# Side-chain replacements in a minibinder against an EfeO-type cupredoxin-like protein

Target, an EfeO-type cupredoxin-like domain-containing protein from Alphaproteobacteria: MEDRPVKTLASMLALTATLVTAQGAMAQAAEPTVVMSSMSYGKIPSGLKVGDTVTWINRDSVPHTVTARDHSFDLRVAPGQTVKMPLRKAGVFPFFCTYHTMMRGTLTVAPQ

Starting design, a 71-residue minibinder: QSVEDMSEEQLEEHRQFILKVLKTKDYAAFGKRTAKMKPEERRFVIEWFELLRLDMLGKQAAAKAGGKAAQ

Co-folded model of the target and the binder:
Amino acid sequence: MEDRPVKTLASMLALTATLVTAQGAMAQAAEPTVVMSSMSYGKIPSGLKVGDTVTWINRDSVPHTVTARDHSFDLRVAPGQTVKMPLRKAGVFPFFCTYHTMMRGTLTVAPQ
Amino acid sequence: QSVEDMSEEQLEEHRQFILKVLKTKDYAAFGKRTAKMKPEERRFVIEWFELLRLDMLGKQAAAKAGGKAAQ
């Protein structure tokens, strides 16, 4: 007479409870990402605020920079490189590439 | 400079035109449009064309090398 199978079912129930909580957290938001391609920054994400982190990806075969005109940030992104930039200051930041004068953009950052 | 005063919309318009020329190889249309530009703007757009052309060739070379490695 085998009276241990009930404990195995209880262990399986505990496993299902943990999956429900992970699902809610993952629906929160996408990370703001800028893909540099064809000598362009492309579409700059809106709704940025202090505390966000912008991910810069260079899909071109040459390096680019992300250089604020007020010099508050200056990133060098090699071909194929990904660089993450935390946003620490609210404001409107025109920026450009120091190598390619046709590449310009504006980063608008709200307070936290 | 007048190039520094171009709006983001004007820059994007130039970029899209250049990409279309590179795709269709309609160099006569490129010649016609650039001939109407002031010398400073024409030089800027021609330089941009060459940069985009070289970048396209560089991406094609990288994709060919990656494709051969996958085969």

The site comprised target S37 and R104 in strands, and S38, M39, S40, R59, D60, S61, V62, H100, T101 and M102 in loops. The binder approached it with its N-terminal loop and helices 1 and 3. All structures were modelled, and every verdict on binding is a prediction drawn from the computed interface.

## Round 1: K59->N

K59->N made the binder less likely to bind, by the model. K59, on helix 3, had lain against target D60 and formed a salt bridge with it. The variant could not be placed reliably, plausibly because the short, neutral asparagine gave up that charge pairing. K59 stayed.

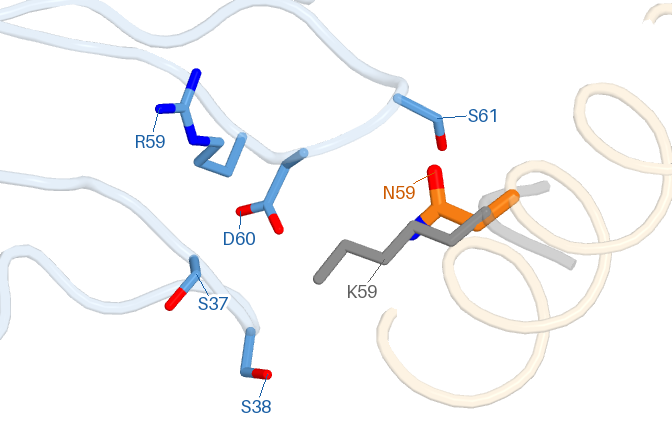
K59->N near target S38, R59, D60 and S61, with the old side chain gray, the new one orange and target residues blue. In every panel, a dashed line is a polar contact in that particular model; some don't hold up in repeat predictions, and the text doesn't count them.

## Round 2: A65->S

A65->S left the predicted chance of binding about the same. Neither alanine nor serine kept a steady target contact from this spot on helix 3, so the added hydroxyl had no apparent partner. The replacement was not kept.

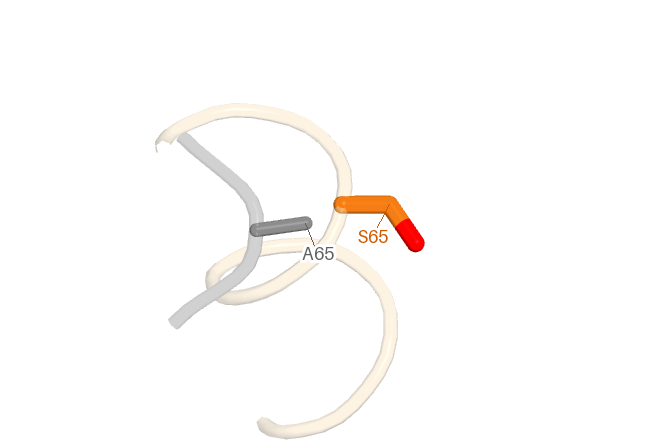
A65->S, with no target residue close enough to draw.

## Round 3: L11->F

With L11->F, the model judged binding less likely. L11, on helix 1, had rested against target M102. Phenylalanine is also hydrophobic, but it gave no dependable pose, suggesting that a rigid ring fitted this space poorly. Leucine was retained.

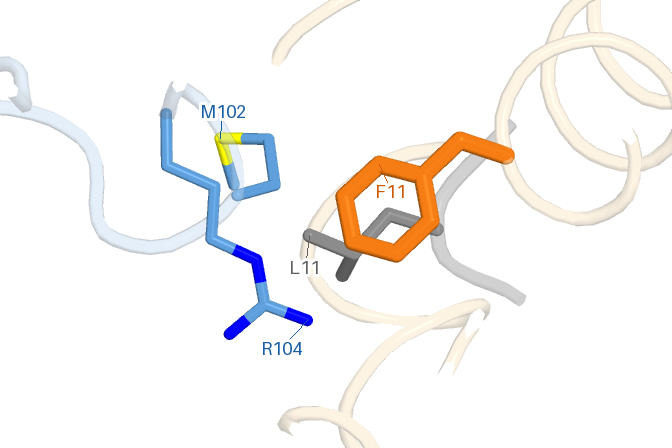
L11->F beside target M102 and R104.

## Round 4: K59->Y

K59->Y lowered the modelled likelihood of binding, and the binder's position became uncertain. Tyrosine has more reach than asparagine but likewise lacks a positive charge for target D60, so the missing salt bridge was again a likely cause. The working design kept lysine.

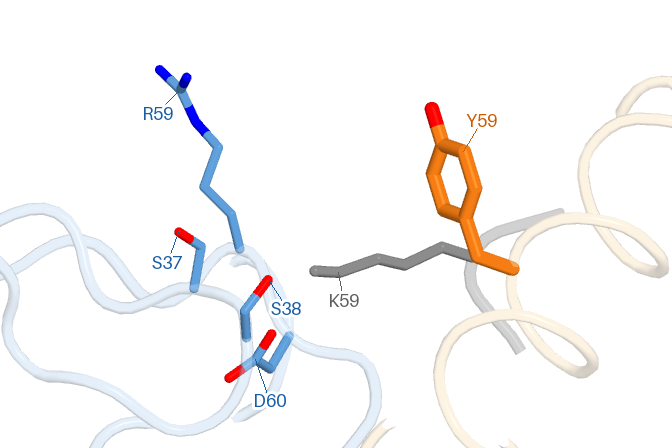
K59->Y near target S37, S38, R59 and D60.

## Round 5: D5->L

After D5->L, the binder was about as likely to bind as before, by the model. This N-terminal loop position had no lasting target contact with either an acidic or a hydrophobic side chain. D5 remained.

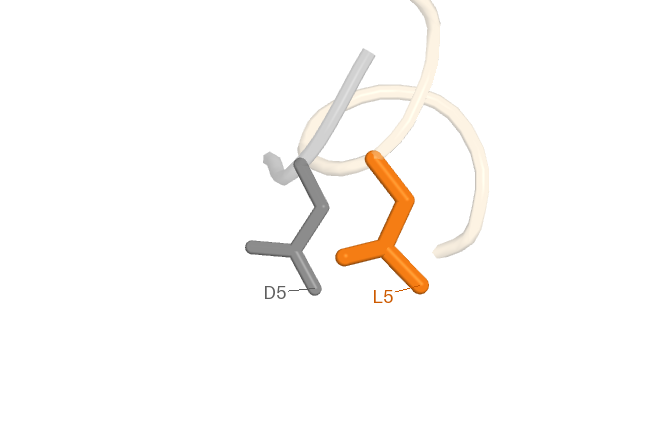
D5->L, with no target residue within drawing range.

## Round 6: R15->Y

R15->Y was far less likely to bind, by the model, and was dropped. R15 had extended from helix 1 to lie along target S38 and S40. No trustworthy complex emerged with tyrosine, whose stiff ring probably could not follow this polar loop as a flexible arginine could.

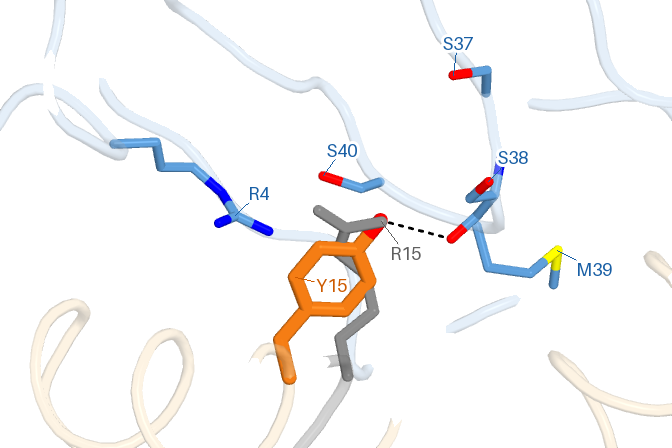
R15->Y beside target S37, S38, M39 and S40.

## Round 7: L51->Y

L51->Y made no appreciable difference to predicted binding. From helix 3, leucine had only grazed target M39, H100 and M102, whereas tyrosine settled against them. The backbone hydrogen bond from binder M6 to target R104 was lost, however, perhaps offsetting the fuller packing. L51 was kept.

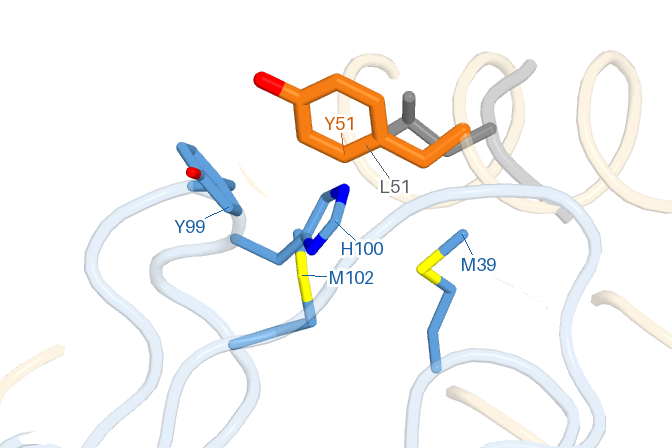
L51->Y among target M39, Y99, H100 and M102.

## Round 8: R15->Q

The model rated R15->Q less likely to bind. Glutamine hydrogen-bonded to the backbone of target S38 but lacked arginine's packing along S38 and S40. Binder L51 gained contact with target M39, while binder E4 lost its backbone hydrogen bond to target R104 and binder K59 its packing against target D60. A shorter polar side chain seemed only a partial substitute, and R15 stayed.

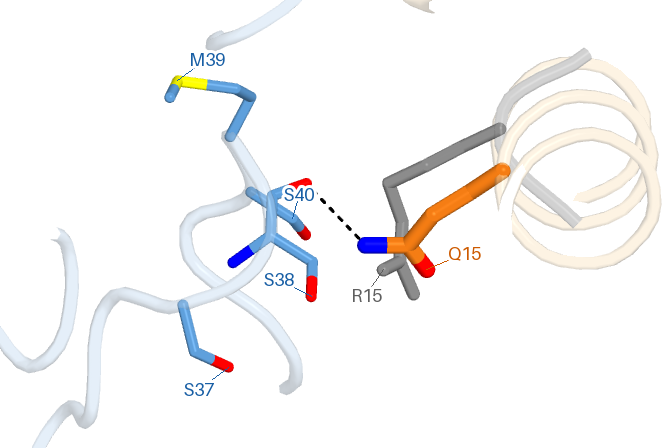
R15->Q next to target S37, S38, M39 and S40.

## Round 9: E8->A

Binding looked about equally likely to the model with E8->A. The helix 1 glutamate had only brushed target R104, G105 and T106, and alanine made no steady contact, so little appeared to be lost in this design. The replacement was not carried forward.

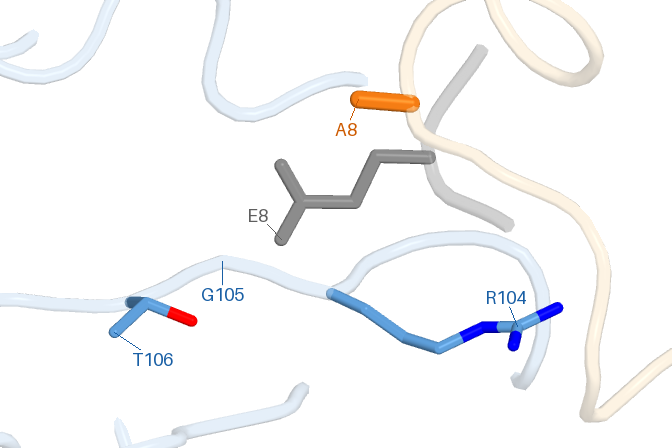
E8->A near target R104, G105 and T106.

## Round 10: V3->I

V3->I left the modelled likelihood of binding essentially unchanged. The loop residue still hydrogen-bonded to target R104 through its backbone, which either side chain could allow. Binder L51 picked up contact with target H100, without evident benefit. Valine was retained.

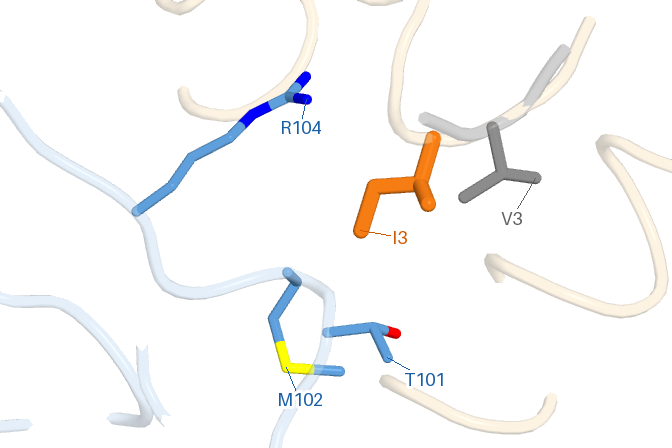
V3->I beside target T101, M102 and R104.

## Round 11: K59->E

With K59->E, binding became far less likely by the model, and no convincing pose was found. Neutral replacements had removed the partner of target D60, but glutamate also put a like charge in its place. Repulsion would explain the larger drop. K59 stayed.

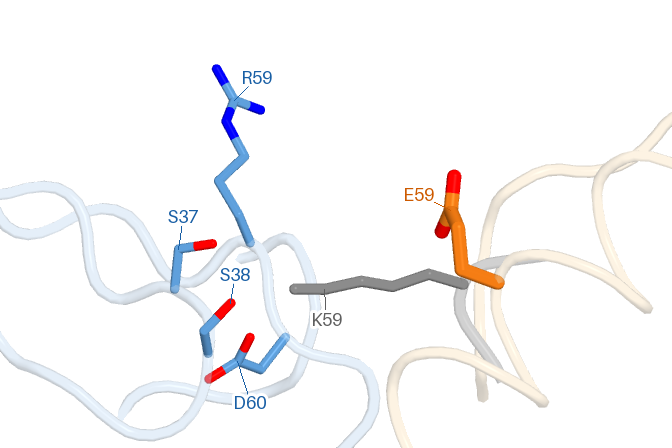
K59->E laid onto the earlier design's pose, near target S37, S38, R59 and D60.

## Round 12: L11->Y

L11->Y sharply reduced the predicted chance of binding and was set aside. As with phenylalanine, the model could not settle on a complex once a ring replaced the leucine touching target M102. The added hydroxyl may have worsened both the crowding and the match to a nonpolar neighbor.

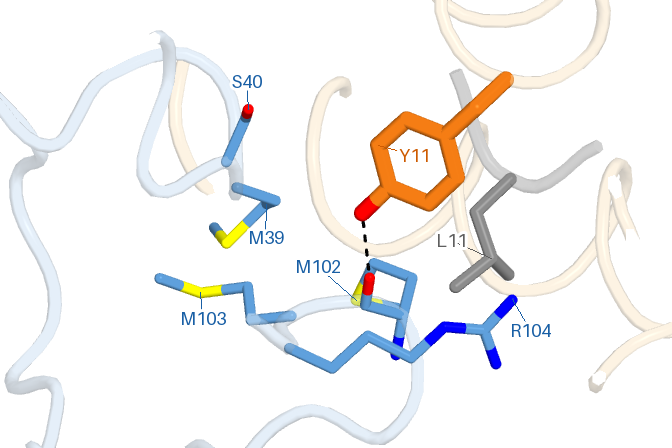
L11->Y near target M39, S40, M102, M103 and R104.

## Round 13: D55->K

D55->K was much less likely to bind, by the model, and had no reliable pose. D55, on helix 3, had touched target M39 and D60 and hydrogen-bonded to the side chain and backbone of target S61. Lysine might have relieved the like-charge pairing with D60, but its side chain cannot accept hydrogen bonds. The fit to S61 apparently mattered more, and aspartate was kept.

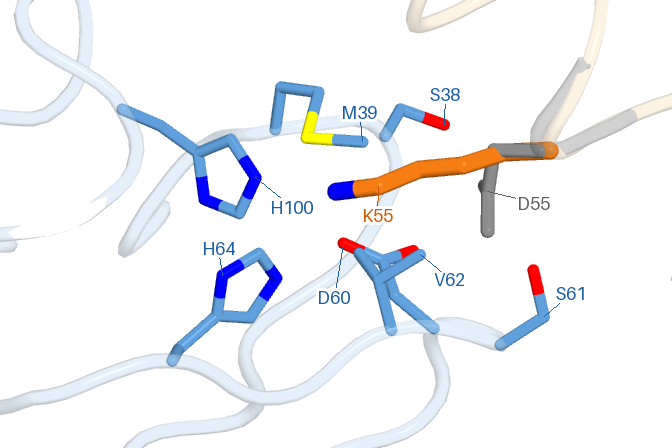
D55->K laid onto the earlier design's pose, with target M39, D60, S61 and V62 among the residues drawn.

## Round 14: W48->L

W48->L made the binder far more likely to bind, by the model. Like tryptophan, leucine reached from helix 3 to target M102. The new contacts arose elsewhere: binder E8 formed a salt bridge with target R104, and binder L51 met target M39 and H100. Removing the bulky indole may have let the helices seat better. This became the working design.

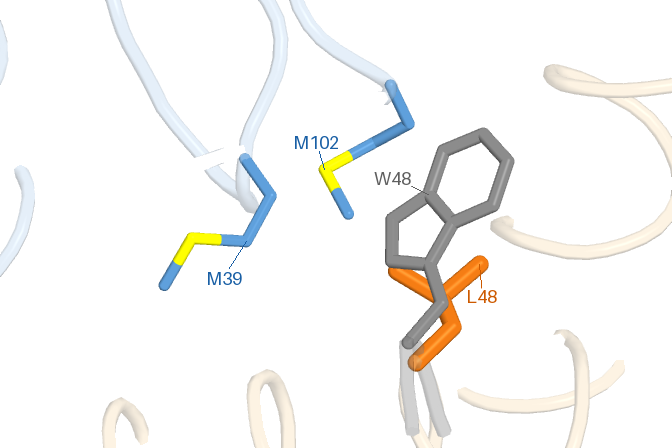
W48->L against target M39 and M102.

## Round 15: R15->H

Predicted binding was far less likely with R15->H. In the working design, R15 lay along target S38 and S40 and hydrogen-bonded to the S38 backbone. Histidine, shorter and mostly uncharged, left the pose unresolved. Taken with tyrosine and glutamine, this suggested a need for arginine's reach and flexibility, so R15 remained.

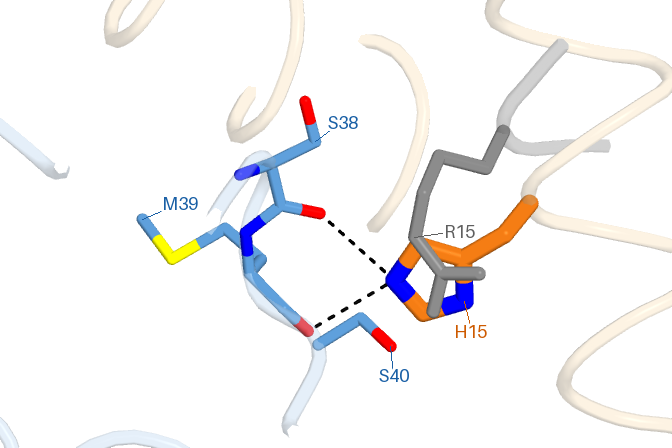
R15->H beside target S38, M39 and S40.

## Round 16: G58->E

For G58->E, the model put the likelihood of binding much lower and offered no secure placement. G58, on helix 3, had just skimmed target S61. Glutamate added bulk there, along with negative charge in the region of binder D55 and target D60, and either could have hurt. Glycine stayed.

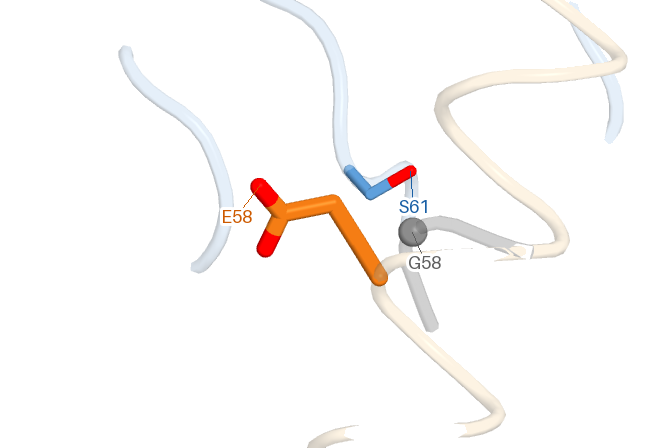
G58->E next to target S61.

## Round 17: L48->F

L48->F was more likely to bind, by the model. Phenylalanine kept leucine's contact with target M102 and also reached target M39, while binder V3 came to rest against target T101. Aromatic rings pair well with methionine, and this one seemed to fill the space without tryptophan's excess bulk. F48 entered the working design.

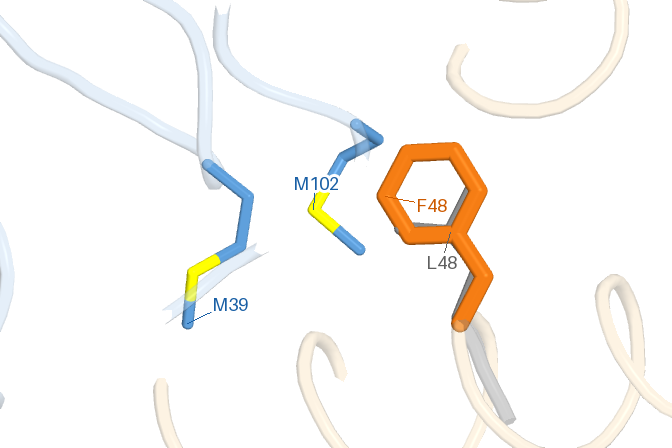
L48->F against target M39 and M102.

## Round 18: L19->E

By the model, L19->E left the binder far less likely to bind. L19, on helix 1, was only lightly touching target S38 in the working design, and glutamate formed a hydrogen bond with that serine. The contacts did not explain the drop, though partly burying a charge may have been costly. L19 was retained.

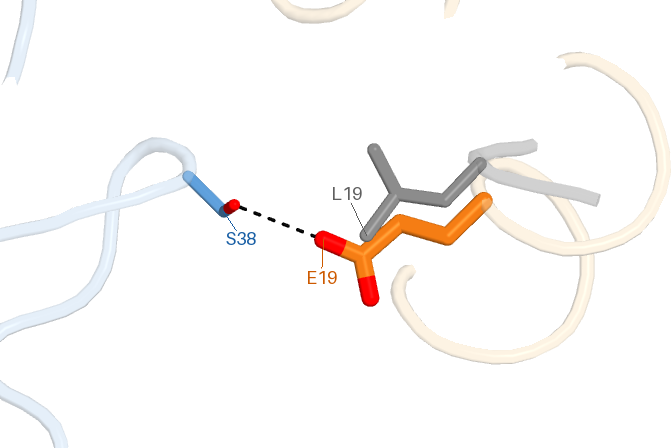
L19->E beside target S38.

## Round 19: G58->Y

G58->Y reduced the computed likelihood of binding. Tyrosine pressed against target S61, which glycine had only grazed, and binder K59 gained a hydrogen bond to the backbone of target R59. However, binder D55 lost its contact with target M39 and its own backbone's hydrogen bond to S61, and K59 lost its packing against target D60. As with glutamate, added bulk probably disturbed the neighbors. G58 was kept.

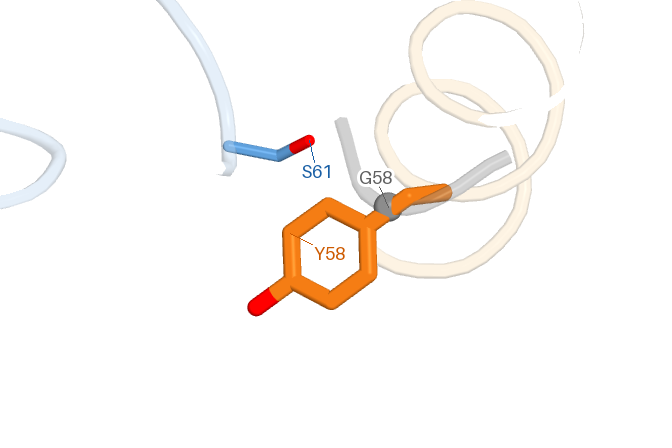
G58->Y next to target S61.

## The final design and what this target wants

The best design came from round 17. Its sole net change was W48->F, reached through leucine. It had a confidently predicted interface and was far more likely to bind than the start, by the model.

Final design: QSVEDMSEEQLEEHRQFILKVLKTKDYAAFGKRTAKMKPEERRFVIEFFELLRLDMLGKQAAAKAGGKAAQ

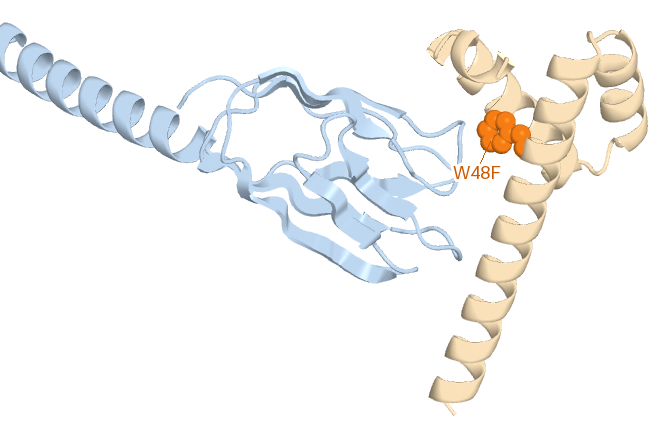
The whole final complex, with the target pale blue, the binder pale orange and the side chain that differs from the start as orange spheres.

The predictions favored a close-fitting hydrophobic surface over target M39, H100 and M102, supplied by binder F44, F48, L51 and L52. At binder position 48, phenylalanine did best, followed by leucine and then tryptophan.

Around that center, they favored specific polar partners: binder R15 along target S38 to S40, the hydrogen-bond acceptor D55 at target S61, and the positive K59 at target D60. Target R104 was held by the backbone of binder V3 and M6 and by a salt bridge from binder E8, although E8 was only tested before that bridge appeared.

On the binder, the predictions argued against aromatic rings in place of L11 or R15, a shorter side chain at 15, glutamate at 19, lysine at 55, bulk at 58, and a neutral or especially an acidic residue at 59. The replacements tried at 3, 5, 8, 51 and 65 made little difference. Added contacts were not enough in themselves, particularly where they came at the expense of neighboring ones.